User: What surface of the regulatory protein TetR, from Eubacteriales, does this 89-residue minibinder cover?

Target: MGEITCTQTQEWIISALLSLMNKKIYREITIVDIVSEAHIGRRTFYRYFRSKDDILLLYSNVIMKDFAEIILSKNEMTLYSVSLSYFEFWNKHLDLLILLRKSNMLYFIGDRLPEFMVKVAVMVEHINPDEVAFTKDNQDSYYYAHFFNIGGYWSITTRWLEKEHRESPEEMAKIIEEIVYRKL

Starting binder: SIKERIDKLFKEMIDYLYDFSLKNNDQEAFEDAIRELLSELTLEEKRKLFEHRGRYFFFFFLFFPPGSKYAVEFVFRILKEELEEEEKK

Folding the sequences together gives this model.
């Protein structure tokens, strides 16, 4: 199945939710609030989404295209360039992370980041984990390595987000390169 | 298939290079080992491997221990150099 794209109505609903999250905590936002803000009916909302969480999920998946595009814009595929692309991506979508943090919802991204990264890999190089034959014999170690790699990035991201004067994407990519290659 | 052959050879290459790096702290020897392993590929196989480098990089980036990223990055750097040298002929 190809990547998810948004209809105009879905974009209106996403924009309404994001606007409301600037005004109040996510938990307090109701479907009535969303349909009122988007200027649509409740029936129209349920045509596209089962819940407000579904709106966030759709938006999160849509913006992963930006990460893939940033990666593809680089001349080289290296730890540095992918790490740079990663922080450029979150820097571009910093407003979403700040809204989620305000609502104590950073876990929404954190819990799903391993899945999101697989989707990005598919977009960049058409990787299908089921098609990678050389991995079938070591799935447990691959599974934990995946969590380790993504968990490290996410942990660093949440710390970076908390800082008043955040390092640039370039500075963060260099830090990750030094950590992994032990250039310190 | 040629894809399956390249997949198998690449995994074996990275496993060897990772073990090599644990036993040897000589970057020149490491790079020589990479060039020797790559010499087992035809020019066509090298071009195909480089064309799909993102597939291999992302797979190792996501699913292999952090140290393997070093080996993968050096393999593609050296492969790029070898392919550029061939184009000058």
């Amino acid at each position: 199945m190809g990547e998810i794209t948004c209809t105009q109505t879905q974009e209106w609903i996403i924009s309404a939710l994001l606007s409301l999250m600037n005004k109040k905590i996510y938990r307090e936002i109701t479907i009535v609030d969303i349909v009122s803000e988007a200027h649509i009916g409740r029936r129209t909302f349920y045509r596209y989404f089962r819940s407000k969480d579904d709106i966030l999920l759709l938006y999160s998946n849509v913006i992963m295209k930006d990460f893939a595009e940033i990666i593809l814009s680089k001349n080289e595929m290296t730890l540095y360039s992918v790490s740079l692309s990663y922080f450029e991506f979150w820097n571009k979508h910093l407003d979403l992370l700040i809204l989620l943090r305000k609502s104590n919802m950073l876990y929404f991204i954190g819990d799903r980041l391993p899945e999101f990264m697989v989707k990005v890999a598919v977009m960049v190089e058409h990787i299908n984990p089921d098609e990678v034959a050389f991995t079938k014999d070591n799935q447990d170690s691959y599974y934990y390595a995946h969590f380790f790699n993504i968990g490290g990035y996410w942990s660093i991201t949440t710390r970076w987000l908390e800082k008043e004067h955040r390092e640039s994407p370039e500075e963060m990519a260099k830090i990750i390169e030094e950590i992994v290659y032990r250039k310190l | 298939s040629i894809k399956e052959r390249i997949d198998k050879l690449f995994k074996e290459m990275i496993d060897y290079l990772y073990d090599f790096s644990l036993k040897n702290n000589d970057q020149e020897a490491f790079e020589d080992a990479i060039r020797e392993l790559l010499s087992e590929l035809t020019l066509e196989e090298k071009r195909k491997l480089f064309e799909h480098r993102g597939r291999y990089f992302f797979f190792f980036f996501l699913f292999f221990p952090p140290g393997s990223k070093y080996a993968v990055e050096f393999v593609f750097r050296i492969l790029k150099e070898e392919l550029e040298e061939e184009e000058k002929k």

Advisor: It covers a largely hydrophobic surface of helices and loops. Binder helix 3 lies across target residues including Met77, Leu79, Val82, Phe134 and His146, while helix 4 meets target Thr78 and Tyr181. All structures and outcomes here are computed predictions, with no binding measurements behind them. Each variant is compared with the template, the best design so far.

User: Binder Leu62 rests on target His146, its backbone hydrogen bonding to His146 and Asn149, and binder Tyr70 lies against target Tyr181. What about changing leucine 62 to phenylalanine and tyrosine 70 to leucine?

Advisor: The pair is expected to hurt, so the template stays. The binder cannot be placed reliably. A ring may crowd position 62, but either change could be responsible.

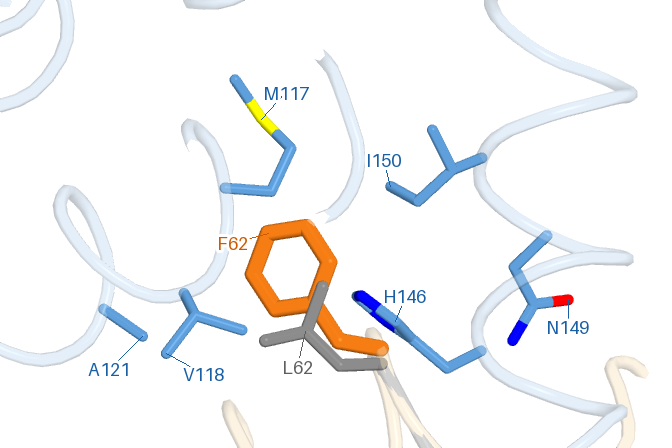
Leucine 62 to phenylalanine near target His146 and Asn149, with the old side chain gray, the new one orange and target residues blue. Dashes in these pictures mark polar contacts in a single prediction; some don't hold up in repeat predictions, and the text doesn't count them.

User: Binder Glu73 touches target Thr78 and hydrogen bonds to Tyr181 and the Leu79 backbone. How does glutamate 73 to aspartate fare?

Advisor: Predicted affinity decreases, and the change is dropped. No dependable binding arrangement emerges. In this template, the shorter acid may struggle to reach its partners.

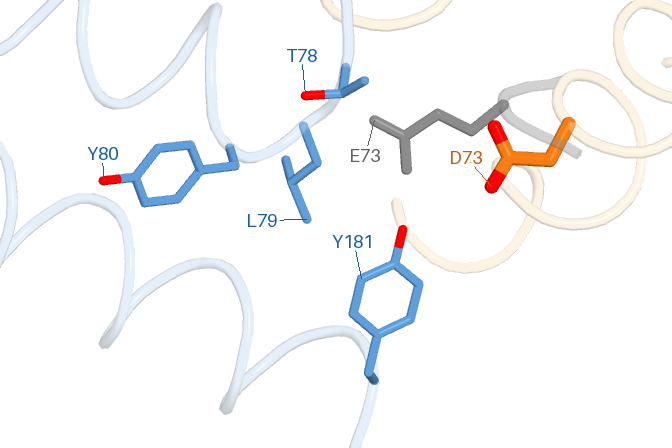
Glutamate 73 to aspartate beside target Thr78, Leu79 and Tyr181.

User: In helix 3, binder Phe60 only grazes target Phe134. What does phenylalanine 60 to tyrosine do?

Advisor: This variant is superior by the score and becomes the template. Tyr60 has no consistent target contact, so the contacts leave the gain unexplained.

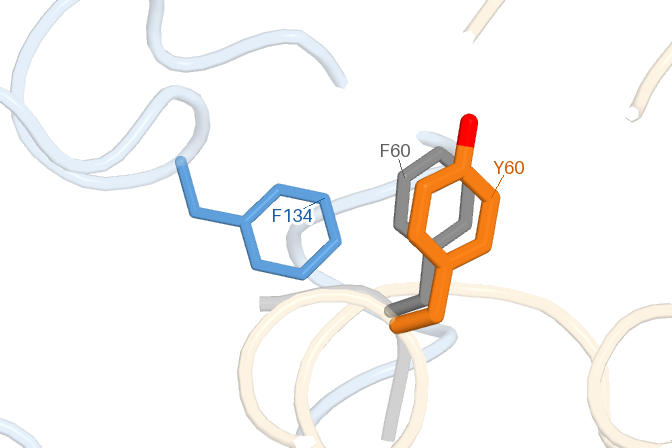
Phenylalanine 60 to tyrosine near target Phe134.

User: Binder Phe59 sits against target Val132, and Tyr70 against target Tyr181. What about phenylalanine 59 to arginine with tyrosine 70 to leucine?

Advisor: The modelled interface deteriorates, and neither is kept. Arg59 forms a salt bridge with target Glu131, Leu70 still meets Tyr181, and binder Lys69 gains a hydrogen bond to target Asn149. These polar gains may not repay the loss of aromatic surface.

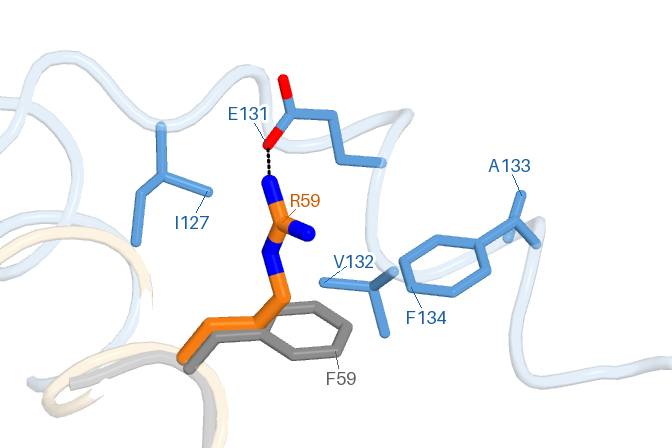
Phenylalanine 59 to arginine near target Glu131 and Val132.

User: In helix 3, binder Gly54 skims target Met77 and Glu125. Binder Phe61 nestles among target Leu79, Val82 and Tyr153, its backbone bonding to Asn149. What happens with glycine 54 to tyrosine and phenylalanine 61 to isoleucine?

Advisor: Predicted affinity decreases sharply, so the template stands. The binder's placement becomes uncertain. Added bulk at 54, lost packing at 61, or both could account for it.

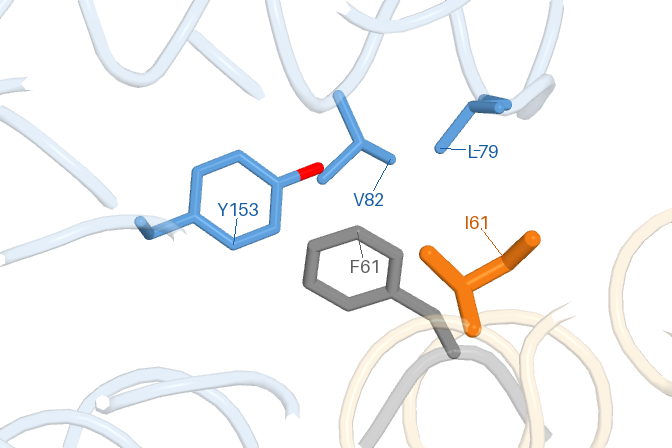
Phenylalanine 61 to isoleucine among target Leu79, Val82 and Tyr153.

User: Binder Tyr70 contacts target Tyr181, while Leu83, further along helix 4, has no lasting target contact. What of tyrosine 70 to leucine with leucine 83 to aspartate?

Advisor: That is far inferior by the score and is set aside. The prediction settles on no trustworthy complex. Aspartate is charged and a poor helix former, so it may disturb the binder's fold, though its effect is not isolated.

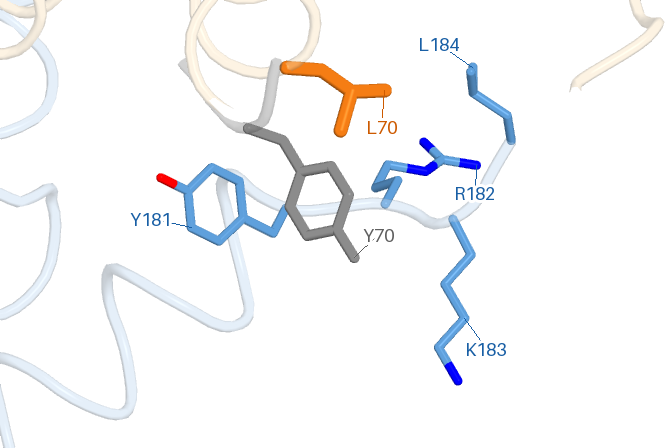
Tyrosine 70 to leucine near target Tyr181 and Leu184.

User: Binder Ala29, in helix 2, has no regular target partner. Suppose alanine 29 to serine accompanies tyrosine 70 to glutamine, replacing the ring against target Tyr181?

Advisor: Predicted affinity is essentially unchanged, as is the template. Gln70 keeps the Tyr181 contact and hydrogen bonds to the target Arg182 backbone. Binder Ser21 also bonds to Arg182, and binder Phe30 and Phe74 reach target Leu184, perhaps offsetting the lost ring.

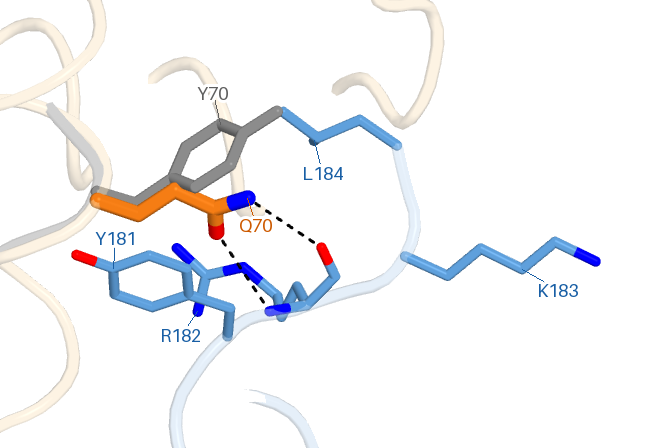
Tyrosine 70 to glutamine near target Tyr181, Arg182 and Leu184.

User: The backbone of binder Arg55 hydrogen bonds to target Glu125. What if arginine 55 to asparagine joins tyrosine 70 to glutamine, again at the Tyr181 contact?

Advisor: Together they are expected to hurt, and both are dropped. Gln70 again engages target Tyr181 and Arg182, but Asn55 only brushes Glu125 and Ile127. Helix 3 also loses contacts with target Leu79, Met117 and Val120, suggesting a looser fit.

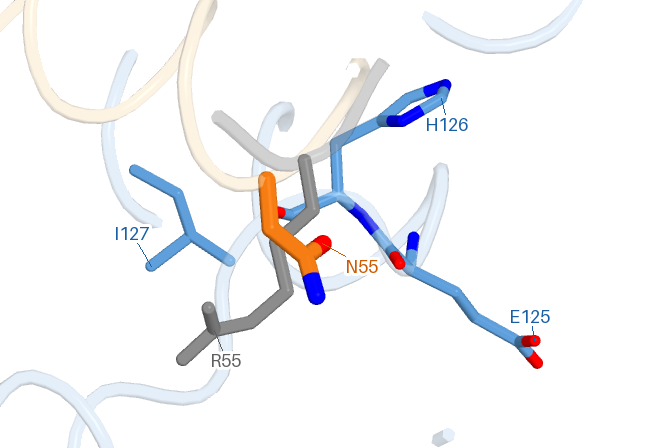
Arginine 55 to asparagine beside target Glu125 and Ile127.

User: Binder Lys69 leans on target Tyr181, while Glu73 touches target Thr78 and hydrogen bonds to Tyr181. How about lysine 69 to isoleucine with glutamate 73 to aspartate?

Advisor: The modelled interface improves, and both enter the template. Ile69 lightly touches target Leu79 and Val180. Asp73 keeps the glutamate's contacts and adds a bond to the Leu79 backbone, while binder Phe74 reaches Tyr181. Since aspartate alone is unfavorable in the starting design, its value probably depends on the surrounding sequence.

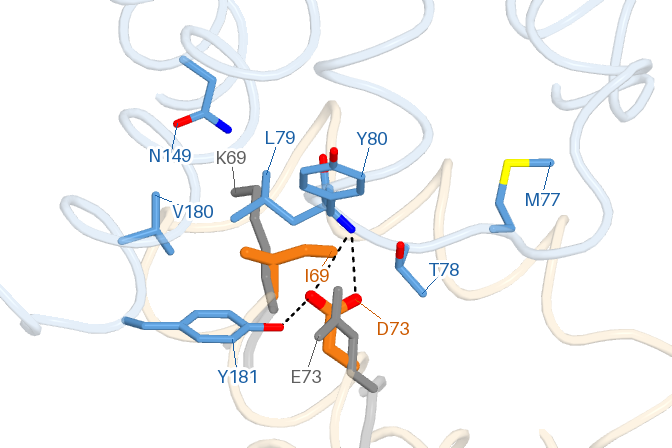
Lysine 69 to isoleucine and glutamate 73 to aspartate near target Leu79, Val180 and Tyr181.

User: Binder Leu62 lies against target His146 and bonds to it through the backbone. What follows from leucine 62 to lysine?

Advisor: Predicted affinity decreases greatly, so leucine stays. Lys62 still engages His146 and adds a backbone bond to target Asn149, but binder Phe61 loses target Leu79 and Val82, and Phe58 loses target Ile71. A charge in these mostly nonpolar surroundings probably unseats the neighboring rings.

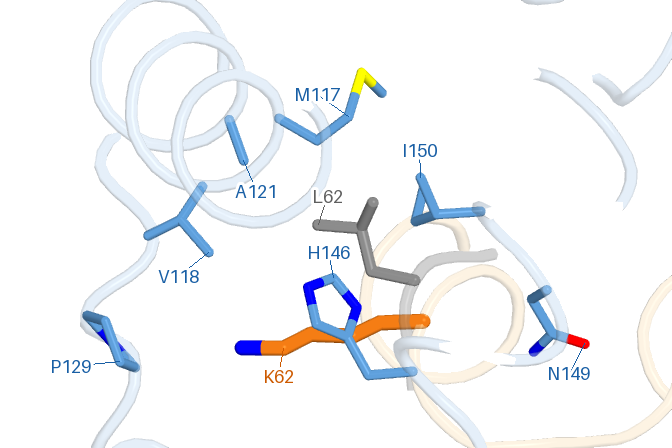
Leucine 62 to lysine among target Met117, Val118, His146 and Asn149.

User: In the loop after helix 3, binder Phe64 touches target Phe134, and its backbone bonds to Asn149. What about phenylalanine 64 to glycine?

Advisor: It is expected to help and is carried forward. Gly64 keeps the Asn149 bond, although binder Phe61 loses its own. With no contact gained, one possible reason is that glycine lets the loop turn with less strain.

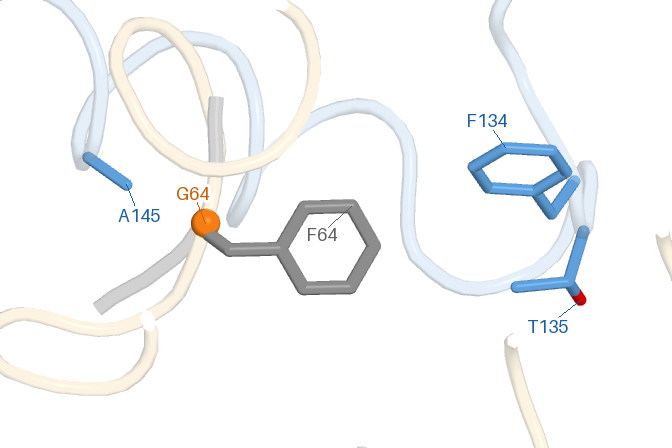
Phenylalanine 64 to glycine near target Phe134, Thr135 and Ala145.

User: Binder Phe61 now contacts target Leu79, Val82, Met117 and Tyr153. How does phenylalanine 61 to isoleucine fare alone?

Advisor: The modelled interface deteriorates severely, and phenylalanine remains. Ile61 scarcely reaches Leu79, Val82 and Tyr153, while binder Leu62 and Asp73 lose target Val118 and Thr78, respectively. The shorter, branched side chain apparently cannot fill the ring's space.

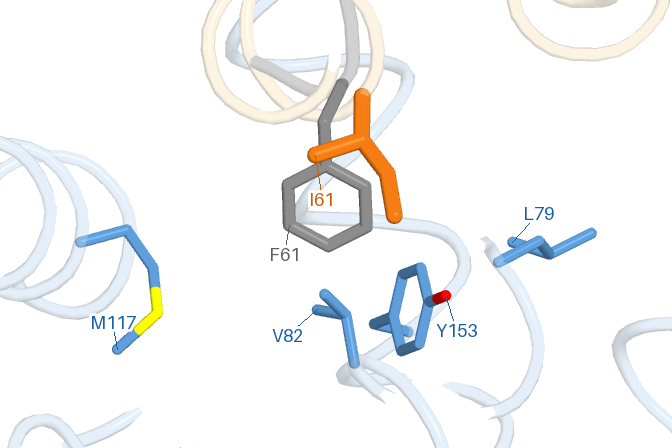
Phenylalanine 61 to isoleucine among target Leu79, Val82, Met117 and Tyr153.

User: Binder Lys11, in helix 1, grazes target Thr135 and Tyr142, and Gly64 bonds to target Asn149. What about lysine 11 to aspartate with glycine 64 to arginine?

Advisor: By the score this is inferior, so the template holds. Asp11 makes no stable target contact. Arg64 keeps the backbone bond and meets Tyr142, but binder Leu62 loses target Met117. Reduced loop freedom could matter, as could the charge reversal at 11.

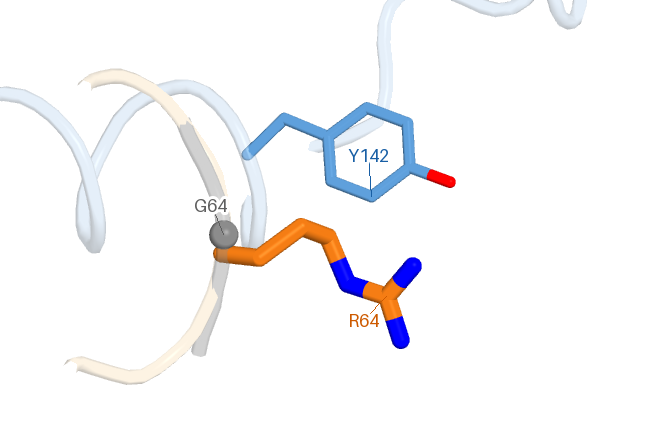
Glycine 64 to arginine beside target Tyr142.

User: Binder Asp73 touches target Thr78 and bonds to Tyr181 and the Leu79 backbone. What does aspartate 73 to glutamate do here?

Advisor: The reversal is expected to hurt, so aspartate stays. Glu73 keeps those partners but approaches target Glu177, and binder Phe74 loses Tyr181. In this template, the longer acid may bring like charges too close.

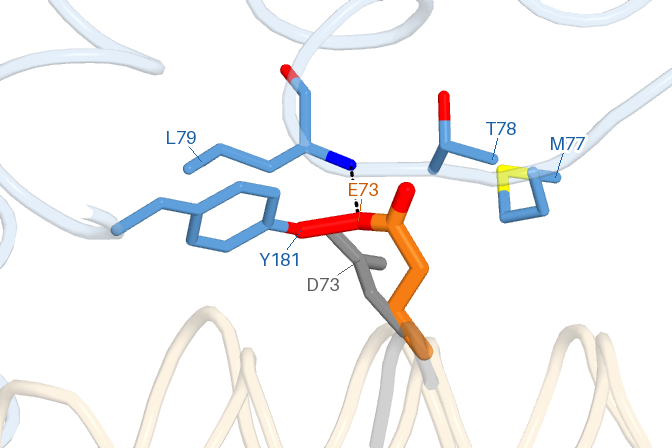
Aspartate 73 to glutamate near target Thr78, Leu79 and Tyr181.

User: Binder Phe58 fits against target Ile71, Met77, Ala121, Val124 and Glu125. And phenylalanine 58 to leucine?

Advisor: Predicted affinity decreases, and the ring is retained. Leu58 keeps most partners but trades target Ile71 for Ile127, while binder Phe61 loses target Met117. Leucine probably fills this hydrophobic patch less completely.

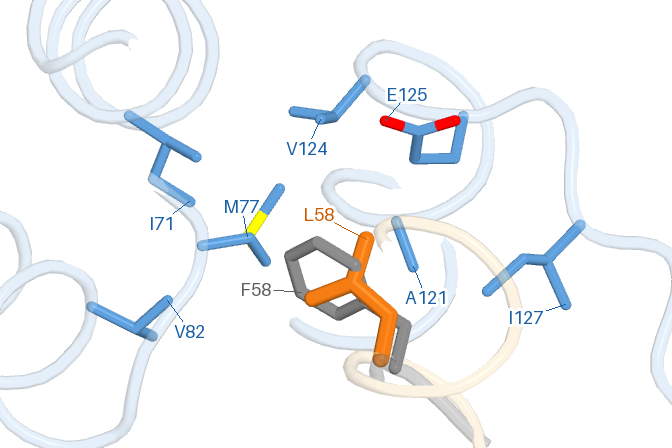
Phenylalanine 58 to leucine among target Ile71, Met77, Val124 and Ile127.

User: Binder Phe59 touches target Val132, Phe134 and Tyr142, and binder Phe63 touches Tyr142 and His146. What of phenylalanine 59 to glycine with phenylalanine 63 to tyrosine?

Advisor: The variant is about level by the score and is not adopted. The Gly59 backbone bonds to target Thr135, and Tyr63 meets target Val132, Ala133, Lys136 and His146. Binder Arg55 gains a salt bridge with target Glu131. These contacts may compensate for the missing ring.

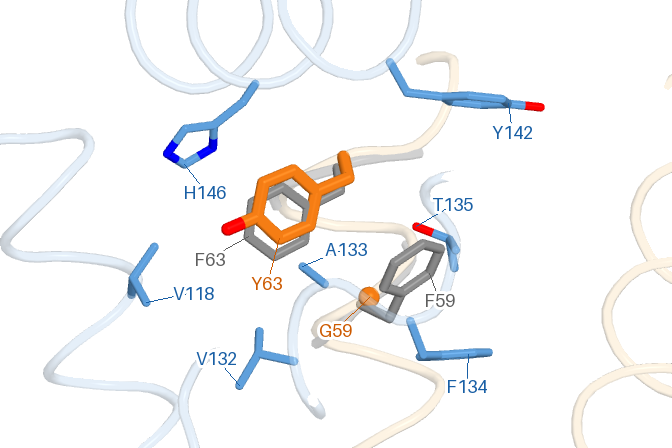
Phenylalanine 59 to glycine and phenylalanine 63 to tyrosine near target Val132, Thr135 and His146.

User: Binder Lys11 has only glancing contact with target Thr135 and Tyr142. How does lysine 11 to leucine compare?

Advisor: It is expected to make little difference, and lysine stays. Leu11 has no persistent target contact, consistent with a peripheral position.

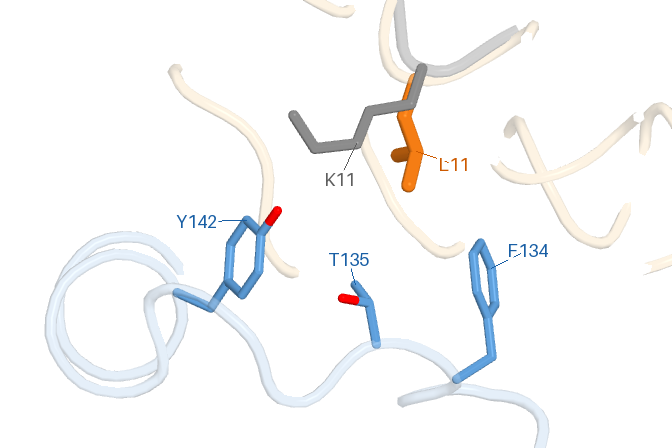
Lysine 11 to leucine near target Phe134, Thr135 and Tyr142.

User: What about phenylalanine 59 to asparagine, replacing the binder ring against target Val132, Phe134 and Tyr142?

Advisor: Predicted affinity holds roughly steady, so the template is kept. Asn59 still meets Val132 and Phe134, though both it and binder Phe63 lose Tyr142. This site seems not to need a ring.

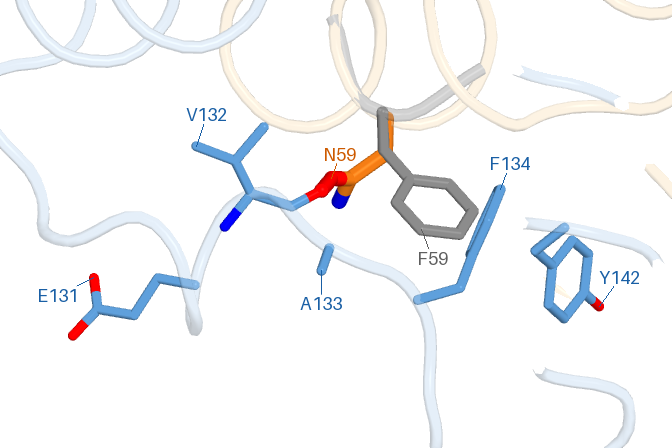
Phenylalanine 59 to asparagine beside target Val132, Phe134 and Tyr142.

User: Which design is best overall?

Advisor: It combines phenylalanine 60 to tyrosine, phenylalanine 64 to glycine, lysine 69 to isoleucine and glutamate 73 to aspartate. It is far superior to the start by the score, with a confidently predicted interface.

Its sequence: SIKERIDKLFKEMIDYLYDFSLKNNDQEAFEDAIRELLSELTLEEKRKLFEHRGRYFFFYFLFGPPGSIYAVDFVFRILKEELEEEEKK

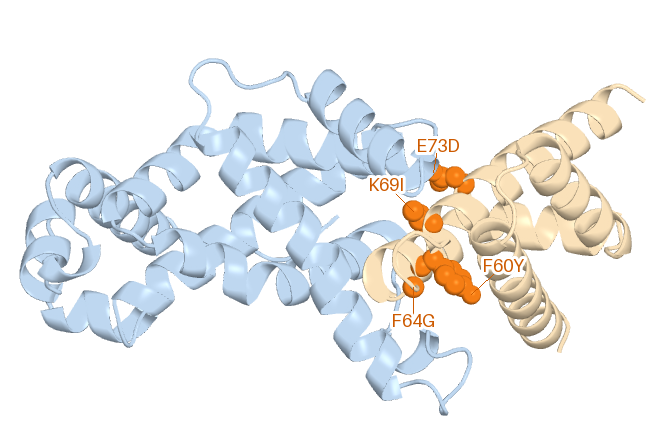
The whole final complex, with the target pale blue, the binder pale orange and side chains differing from the start as orange spheres.

User: What does this target want from a binder?

Advisor: The predictions favor a hydrophobic face on helix 3. Binder Phe61 supplies a ring for target Leu79, Val82, Met117 and Tyr153, Phe58 supplies one for target Ile71, Met77 and Val124, and Leu62 fits against target Met117, Val118 and His146. Binder Phe57 also covers target Met77 and Leu79, but no variant tests it.

Beyond that helix, they favor glycine at 64, bonding through its backbone to target Asn149. With Ile69 present, they prefer the shorter acid, aspartate, at 73, bonding to target Tyr181 and the Leu79 backbone. Tyrosine at 60 is favored without an evident contact.

Binder positions 11 and 59 are more forgiving, accepting leucine and asparagine, respectively. The predictions argue against leucine at 58, and strongly against isoleucine at 61 or lysine at 62. Leucine at 70 appears only in inferior variants, though always beside another change. Overall, they favor preserving the central hydrophobic packing over adding polar contacts at its expense.